The binder, a nanobody, covered a patch on a nucleotidyltransferase domain-containing protein from Serratia. The patch centred on a β-strand and the acidic loop that follows it, with helices offering hydrophobic side chains on either side. Every structure and outcome here was computed, and none was measured in an assay.

Target sequence: MALIPTVTAFPLQQAFIPLLEALTAELPRQFPALIHSIYLYGSVARGEALPGVSDLDITLLLIKPADSGVLQRLEAWRQAFQLEQRLVSKVDFDIGCVDEALAPEHHDSWGFWLKHHCRCLWGEDVSAVFPLFQPDRRIALAVNADLYRVLTRYREQLLQQGRYRMRGA

Starting nanobody: QVQLVESGGGLVQAGGSLRLSCTASGRTLSDFDVAWFRQAPGKEREFLATVFRNSGATYYMDSVKGRFTISRDKGKNTVYLQMDSLKPEDTAVYYCTAALVGVSGADYWGQGTQVTVSS

Predicted starting complex, target first:
Amino acid sequence: MALIPTVTAFPLQQAFIPLLEALTAELPRQFPALIHSIYLYGSVARGEALPGVSDLDITLLLIKPADSGVLQRLEAWRQAFQLEQRLVSKVDFDIGCVDEALAPEHHDSWGFWLKHHCRCLWGEDVSAVFPLFQPDRRIALAVNADLYRVLTRYREQLLQQGRYRMRGA
Amino acid sequence: QVQLVESGGGLVQAGGSLRLSCTASGRTLSDFDVAWFRQAPGKEREFLATVFRNSGATYYMDSVKGRFTISRDKGKNTVYLQMDSLKPEDTAVYYCTAALVGVSGADYWGQGTQVTVSS
Repeated sequence: MALIPTVTAFPLQQAFIPLLEALTAELPRQFPALIHSIYLYGSVARGEALPGVSDLDITLLLIKPADSGVLQRLEAWRQAFQLEQRLVSKVDFDIGCVDEALAPEHHDSWGFWLKHHCRCLWGEDVSAVFPLFQPDRRIALAVNADLYRVLTRYREQLLQQGRYRMRGA
Repeated sequence: QVQLVESGGGLVQAGGSLRLSCTASGRTLSDFDVAWFRQAPGKEREFLATVFRNSGATYYMDSVKGRFTISRDKGKNTVYLQMDSLKPEDTAVYYCTAALVGVSGADYWGQGTQVTVSS
């Protein structure tokens, strides 16, 4: 049985390293005791980003569920950070929390996401607790259920497809 | 470059115990999240346990929870896997892994140590 590959096999493009270092230096410092771990996904994680065109796609796990005040502070910070960046067209935060990511009902969605599509840039890598996933009917069903929820939110928002738990593409 | 070396494997009767050790050359293991995996003949590698570098939190696969204990001894630059109540099904090559999180992060694997549990 073949294992599903992970994104961590690809080297990061040198042009993007200062951006990633700036993000991981500033975000945890500006939000002490809030950020558990920071993950990169999307084209930058795959080493396929186009300077000035591609998004910077971040999965962010918080120590505990965020209230609306916390989310507003994170969004304000994201917008300010994004305005300083010429290398990417957008900065996207896909926000969750550790308990949500580790919940048994999210094993095949959050666990699969973190294990196969994310590279941990800062903090404690929650994906370390998951095995490498195999393509099987269980994974396909979990992905399809998440896709249905994402498409429903997309119809309401009219802006994004494939976003799982507020992920960018 | 980091090299990991496992030791402490061997032959043991069912119900017995072994303690595996993982050491690193060139760097302190306290800089890493450390995990143990195993691979039985003809099977996929499977995760067993991890200890995180900052929090010290541990996490275990259900099949070994309560029987296996991962621990870190910073003074000896060593991570252990204590394996109690061993079963023939635990027969495998056991690997230590170390992950350096970050933009320049990398994963390192040891060569493995054989554990054989006889009935």

Residues are numbered sequentially along each chain, without an antibody numbering scheme.

## Trial 1: position 55

S55->N changed a CDR2 serine that hydrogen-bonded to target E124 through both its backbone and its side chain. With this edit, the binder was predicted to hold the target less firmly. No reliable pose emerged. Asparagine is also polar, but its longer side chain may not have matched the spacing of those bonds.

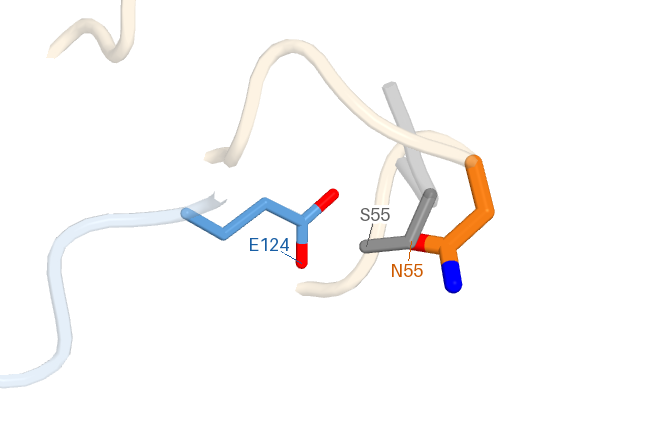
S55->N laid onto the earlier design's pose beside target E124, with the old side chain gray, the new one orange and the target's residues blue. Only one of the repeated predictions is pictured each time, with dashes for its possible hydrogen bonds; some don't hold up in repeat predictions, and the text doesn't count them.

## Trial 2: position 101

V101->T altered a CDR3 valine resting against C120 and W122 on the target's strand. The edit was expected to lower affinity, and the binder could not be placed with confidence. Threonine has nearly the shape of valine, so the likely cost was putting a hydroxyl on a nonpolar surface.

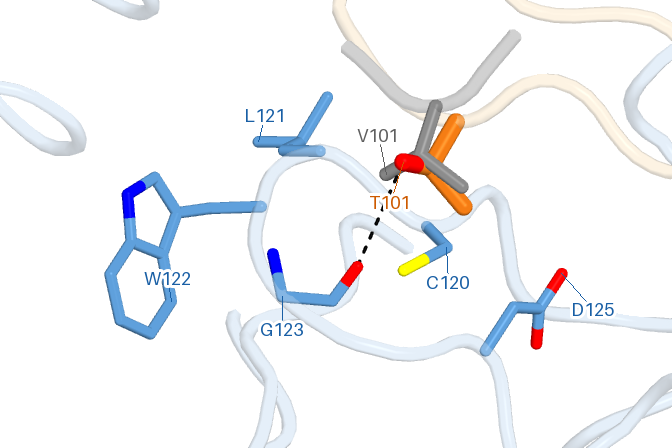
V101->T beside target C120, L121 and W122.

## Trial 3: position 54

N54->H replaced a CDR2 asparagine that lay against target E124. With histidine installed, the design was modelled as an inferior binder. Its pose was uncertain, leaving no contacts to interpret, though a rigid ring may have fitted poorly against the target's loop.

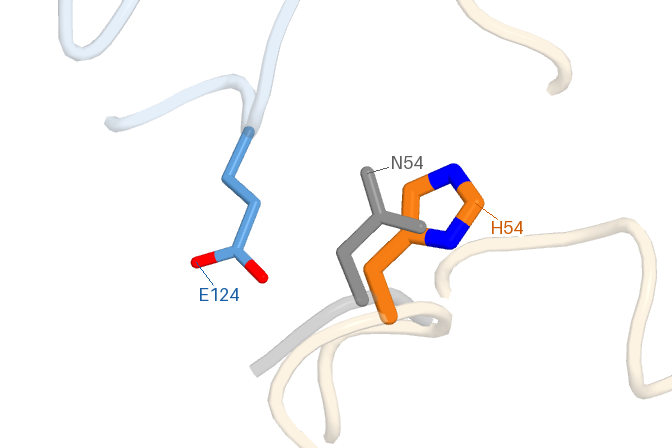
N54->H next to target E124.

## Trial 4: position 103

V103->K changed the CDR3 valine that touched I17, L20 and E21 on a target helix. Introduced into this binder, lysine was a predicted setback, and no dependable complex resulted. It might in principle have paired with target E21, but a long, charged side chain probably suited the neighbouring hydrophobic residues badly.

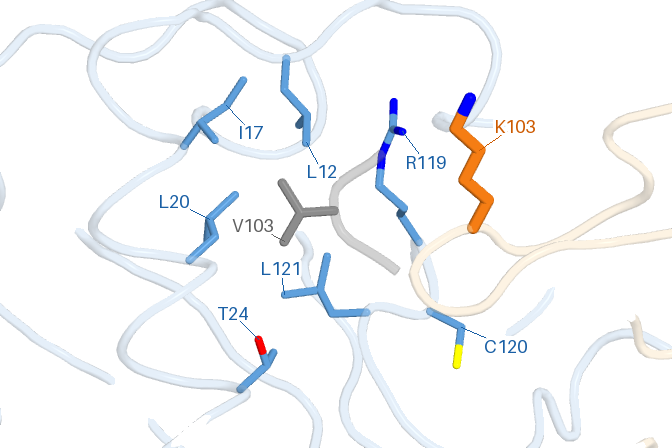
V103->K laid onto the earlier design's pose, near target L12, I17 and L20.

## Trial 5: position 99

A99->Y enlarged a CDR3 residue that had no consistent contact with the target. Relative to the current lead, still the starting design, the edit made a better predicted binder and was carried forward.

Y99 hydrogen-bonded to target K115 and lay against target A128. In the binder's framework, F37 gained contact with target F130 and P131, while E44 came near the like-charged target D136. Tyrosine probably bridged a gap that alanine could not, supplying a ring for packing and a hydroxyl for the lysine.

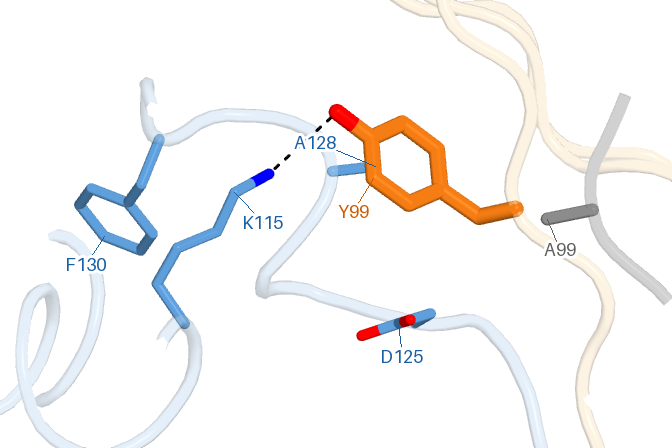
A99->Y among target K115, D125, A128 and F130.

## Trial 6: position 52

F52->W changed a CDR2 phenylalanine that, in the current lead, touched target E124. With tryptophan, the binder was predicted to hold the target far more firmly, and the edit was kept alongside Y99.

W52 retained that contact, packed against target V129 and hydrogen-bonded to the backbone of target D125. The indole likely helped in two ways, offering a broader face and an NH donor that phenylalanine lacks.

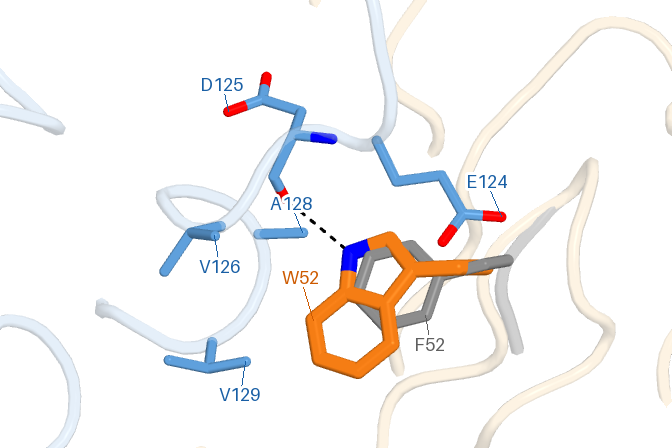
F52->W beside target E124, D125 and V129.

## Trial 7: position 101

V101->M lengthened the binder's valine, which by then contacted target C120, L121 and W122. The edit was expected to lower affinity sharply, and it yielded no trustworthy pose. Hydrophobicity alone was apparently insufficient. A long, flexible side chain may have crowded the strand where the binder's adjacent G102 formed a backbone hydrogen bond with target C120.

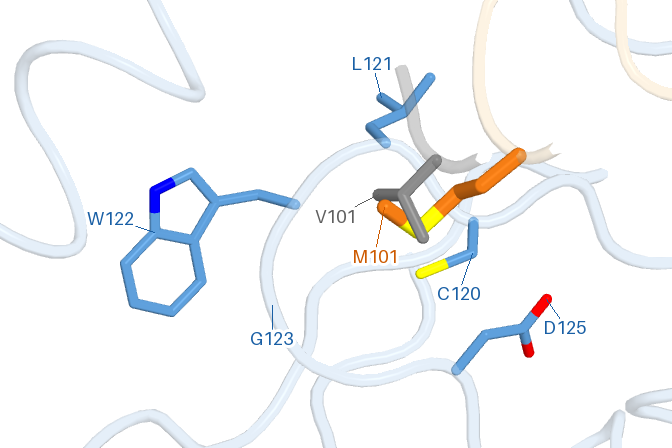
V101->M near target C120, L121 and W122.

## Trial 8: position 103

V103->L added one carbon to a binder side chain touching target L12, I17, L20 and E21. With leucine installed, the design was computed to be a markedly inferior binder.

L103 kept those neighbours and added a backbone hydrogen bond to target R119. Elsewhere, binder D107 lost its hydrogen bond to target T8 and moved away from the like-charged target D125, and binder W109 lost contact with target L132. The local contacts did not explain the drop, but the distant changes suggested that extra bulk had shifted CDR3.

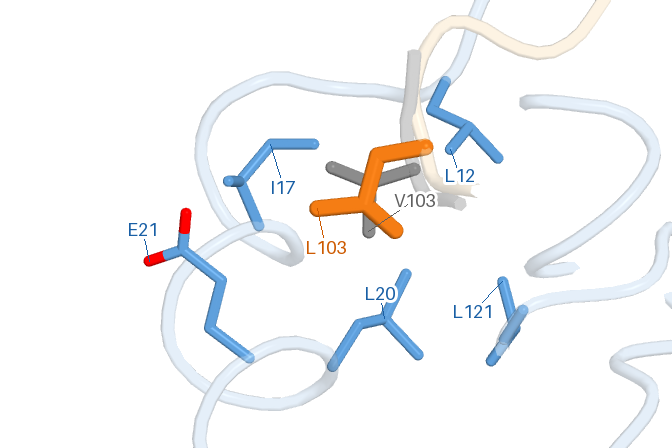
V103->L among target L12, I17, L20 and E21.

## Trial 9: position 55

S55->W put a large aromatic residue in place of the binder serine bonded to target E124. The edit was a major setback for predicted binding, and the pose could not be established. Tryptophan removed the hydroxyl and was probably too bulky to sit so close to the glutamate.

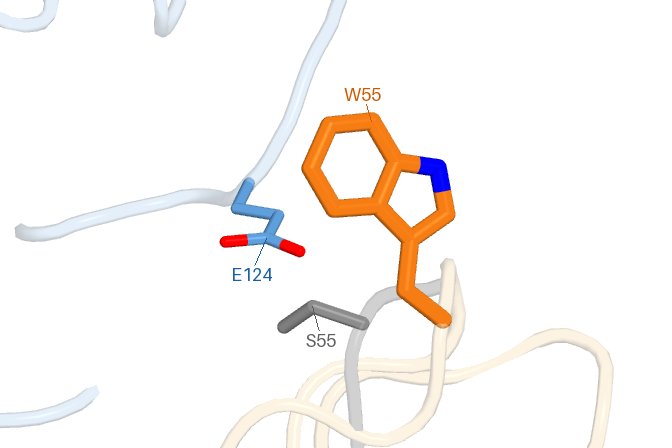
S55->W next to target E124.

## Trial 10: position 101

V101->A trimmed the binder valine lying on target C120, L121 and W122. Relative to the current lead, this made a far poorer binder in the model.

A101 reached only target C120. Hydrogen bonds also disappeared from binder Y99 to target K115, from binder G105 to target R119, and from binder D107 to target T8. Together with the threonine and methionine results, this suggested that valine's size and nonpolar branches seated the whole CDR3 loop.

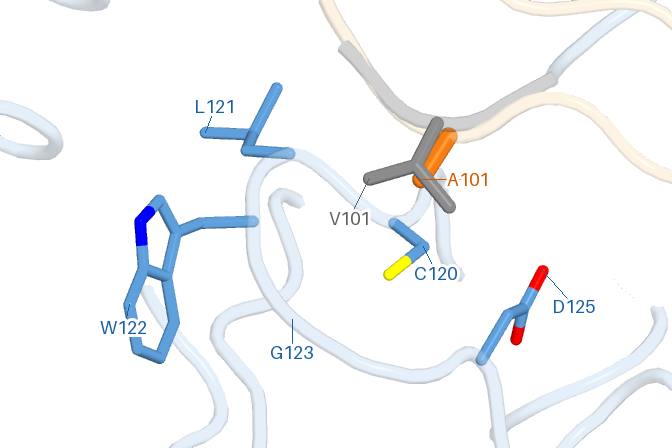
V101->A beside target C120, L121 and W122.

## Trial 11: position 33

D33->R reversed the charge of a CDR1 aspartate that hydrogen-bonded to the backbone of target D125. The edit was expected to reduce affinity greatly, and no credible pose was found. A positive charge might seem to suit an acidic loop, but aspartate had probably been accepting a bond from a backbone NH, which arginine's side chain cannot do.

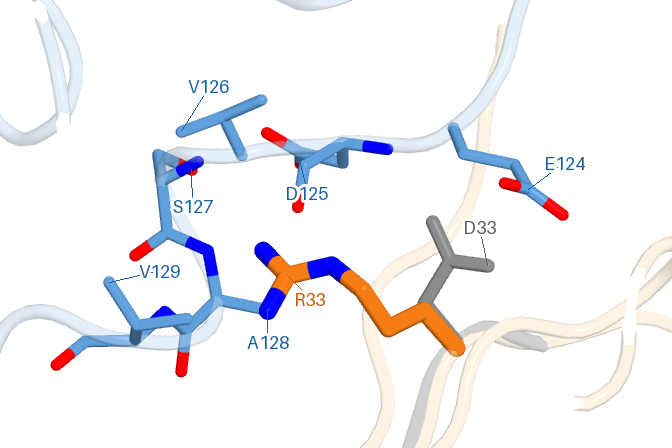
D33->R laid onto the earlier design's pose, near target E124, D125 and V126.

## Trial 12: position 54

N54->L replaced the binder asparagine that lay against target E124 and bonded to it through its own backbone. With leucine, the binder was predicted to hold the target more firmly, and this design became the current lead.

L54 preserved both interactions and added packing against target G123. Because the hydrogen bond came from the main chain, the amide was apparently dispensable. Leucine, similar in size, probably covered the loop better than either asparagine or the histidine ring.

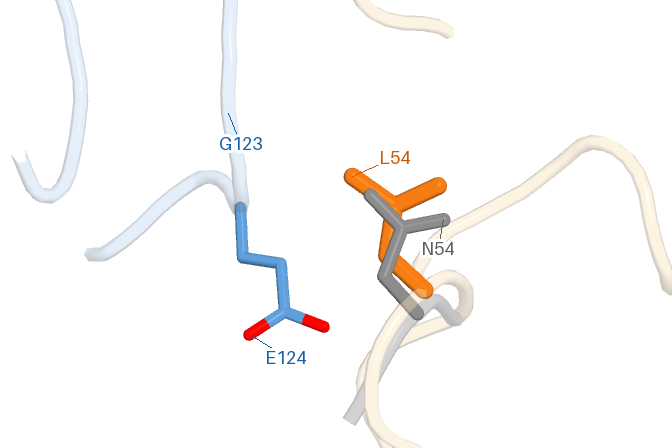
N54->L beside target G123 and E124.

## Trial 13: position 107

D107->Q removed a negative charge in CDR3 that sat close to the like-charged target D125. With glutamine installed, the design was modelled as a much inferior binder.

Q107 only grazed target K115. Binder Y99 gained a hydrogen bond to the backbone of target A128, while binder E44 lost a salt bridge to target R138. These changes did not clearly account for so large a loss, and any relief of repulsion evidently failed to offset it.

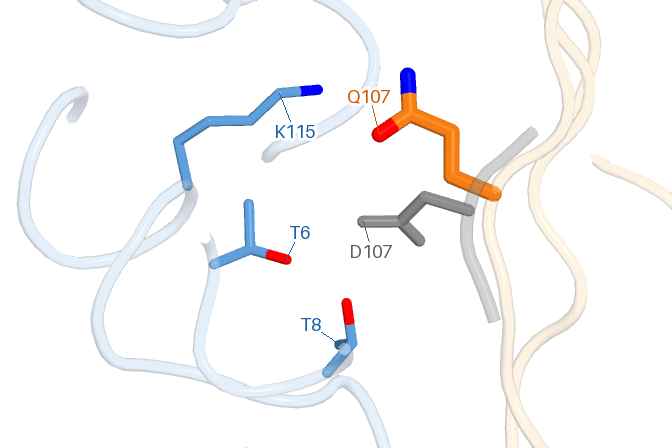
D107->Q near target T6, T8 and K115.

## Trial 14: position 55

S55->G removed the binder side chain that hydrogen-bonded to target E124. In this binder, glycine was a severe setback for predicted binding.

G55 made only marginal contact with the glutamate, and both hydrogen bonds were gone. Binder E44 also moved away from target D136. Since larger and smaller replacements had all fared worse, serine probably supplied a donor at just the distance target E124 required.

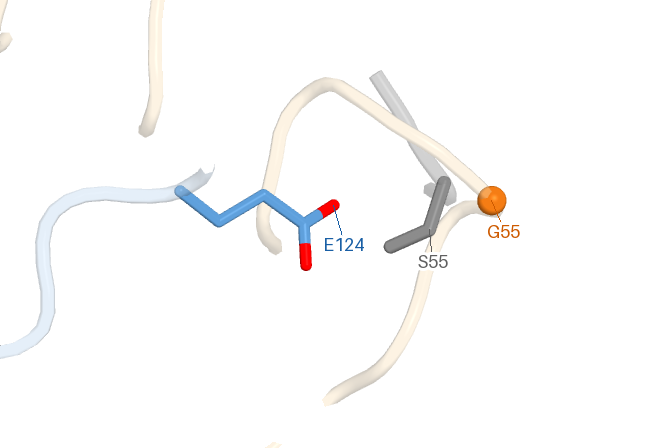
S55->G next to target E124.

## Trial 15: position 54

L54->Y exchanged the binder leucine covering target G123 and E124 for an aromatic residue. Relative to the current lead, the edit made a far poorer predicted binder.

Y54 kept the packing and backbone bond with target E124 but no longer touched target G123. Binder E44 lost its salt bridge to target R138, and the like-charge approaches of binder E44 and D107 to the target also disappeared. As with histidine, a ring seemed ill suited here, perhaps nudging the binder out of position.

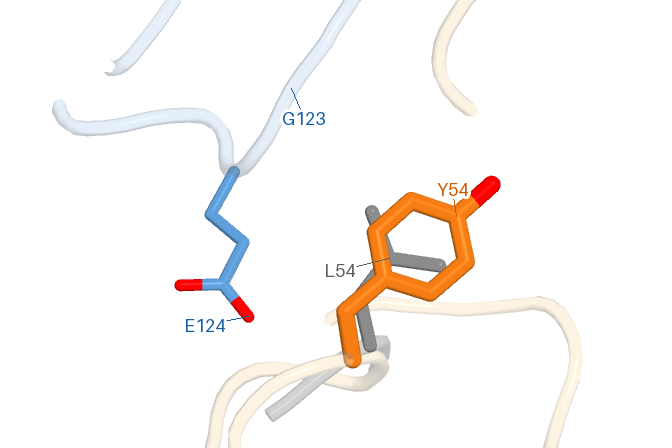
L54->Y beside target G123 and E124.

## The resulting design

The best design came from trial 12 and combined A99->Y, F52->W and N54->L. It was predicted to bind far better than the starting nanobody, with a confidently modelled interface.

Final sequence: QVQLVESGGGLVQAGGSLRLSCTASGRTLSDFDVAWFRQAPGKEREFLATVWRLSGATYYMDSVKGRFTISRDKGKNTVYLQMDSLKPEDTAVYYCTAYLVGVSGADYWGQGTQVTVSS

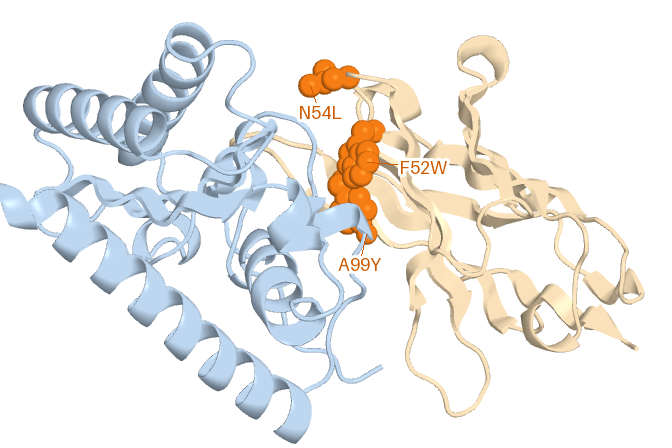
The whole final complex, with the target pale blue, the binder pale orange and the side chains that differ from the start as orange spheres.

## What this target wants

Along the target's G123 to D125 loop, the predictions favored close packing and precisely placed hydrogen bonds. In the binder, that meant tryptophan at 52, a medium aliphatic residue at 54, serine at 55 and aspartate at 33. On the target's C120 to W122 strand and the neighbouring helix, they favored compact valines at binder positions 101 and 103, while a tyrosine at 99 reached target K115 and A128.

Binder R53, G102 and G105 added hydrogen bonds involving backbone atoms, and binder F37, F47, Y59 and W109 covered the target from V129 to L132, although none of these positions was varied.

The predictions disfavored rings at binder position 54, resizing serine 55, and resizing either valine or making it polar. They also argued against editing on charge alone, since both arginine at 33 and glutamine at 107 looked sensible beside the acidic loop and both were computed to bind far worse.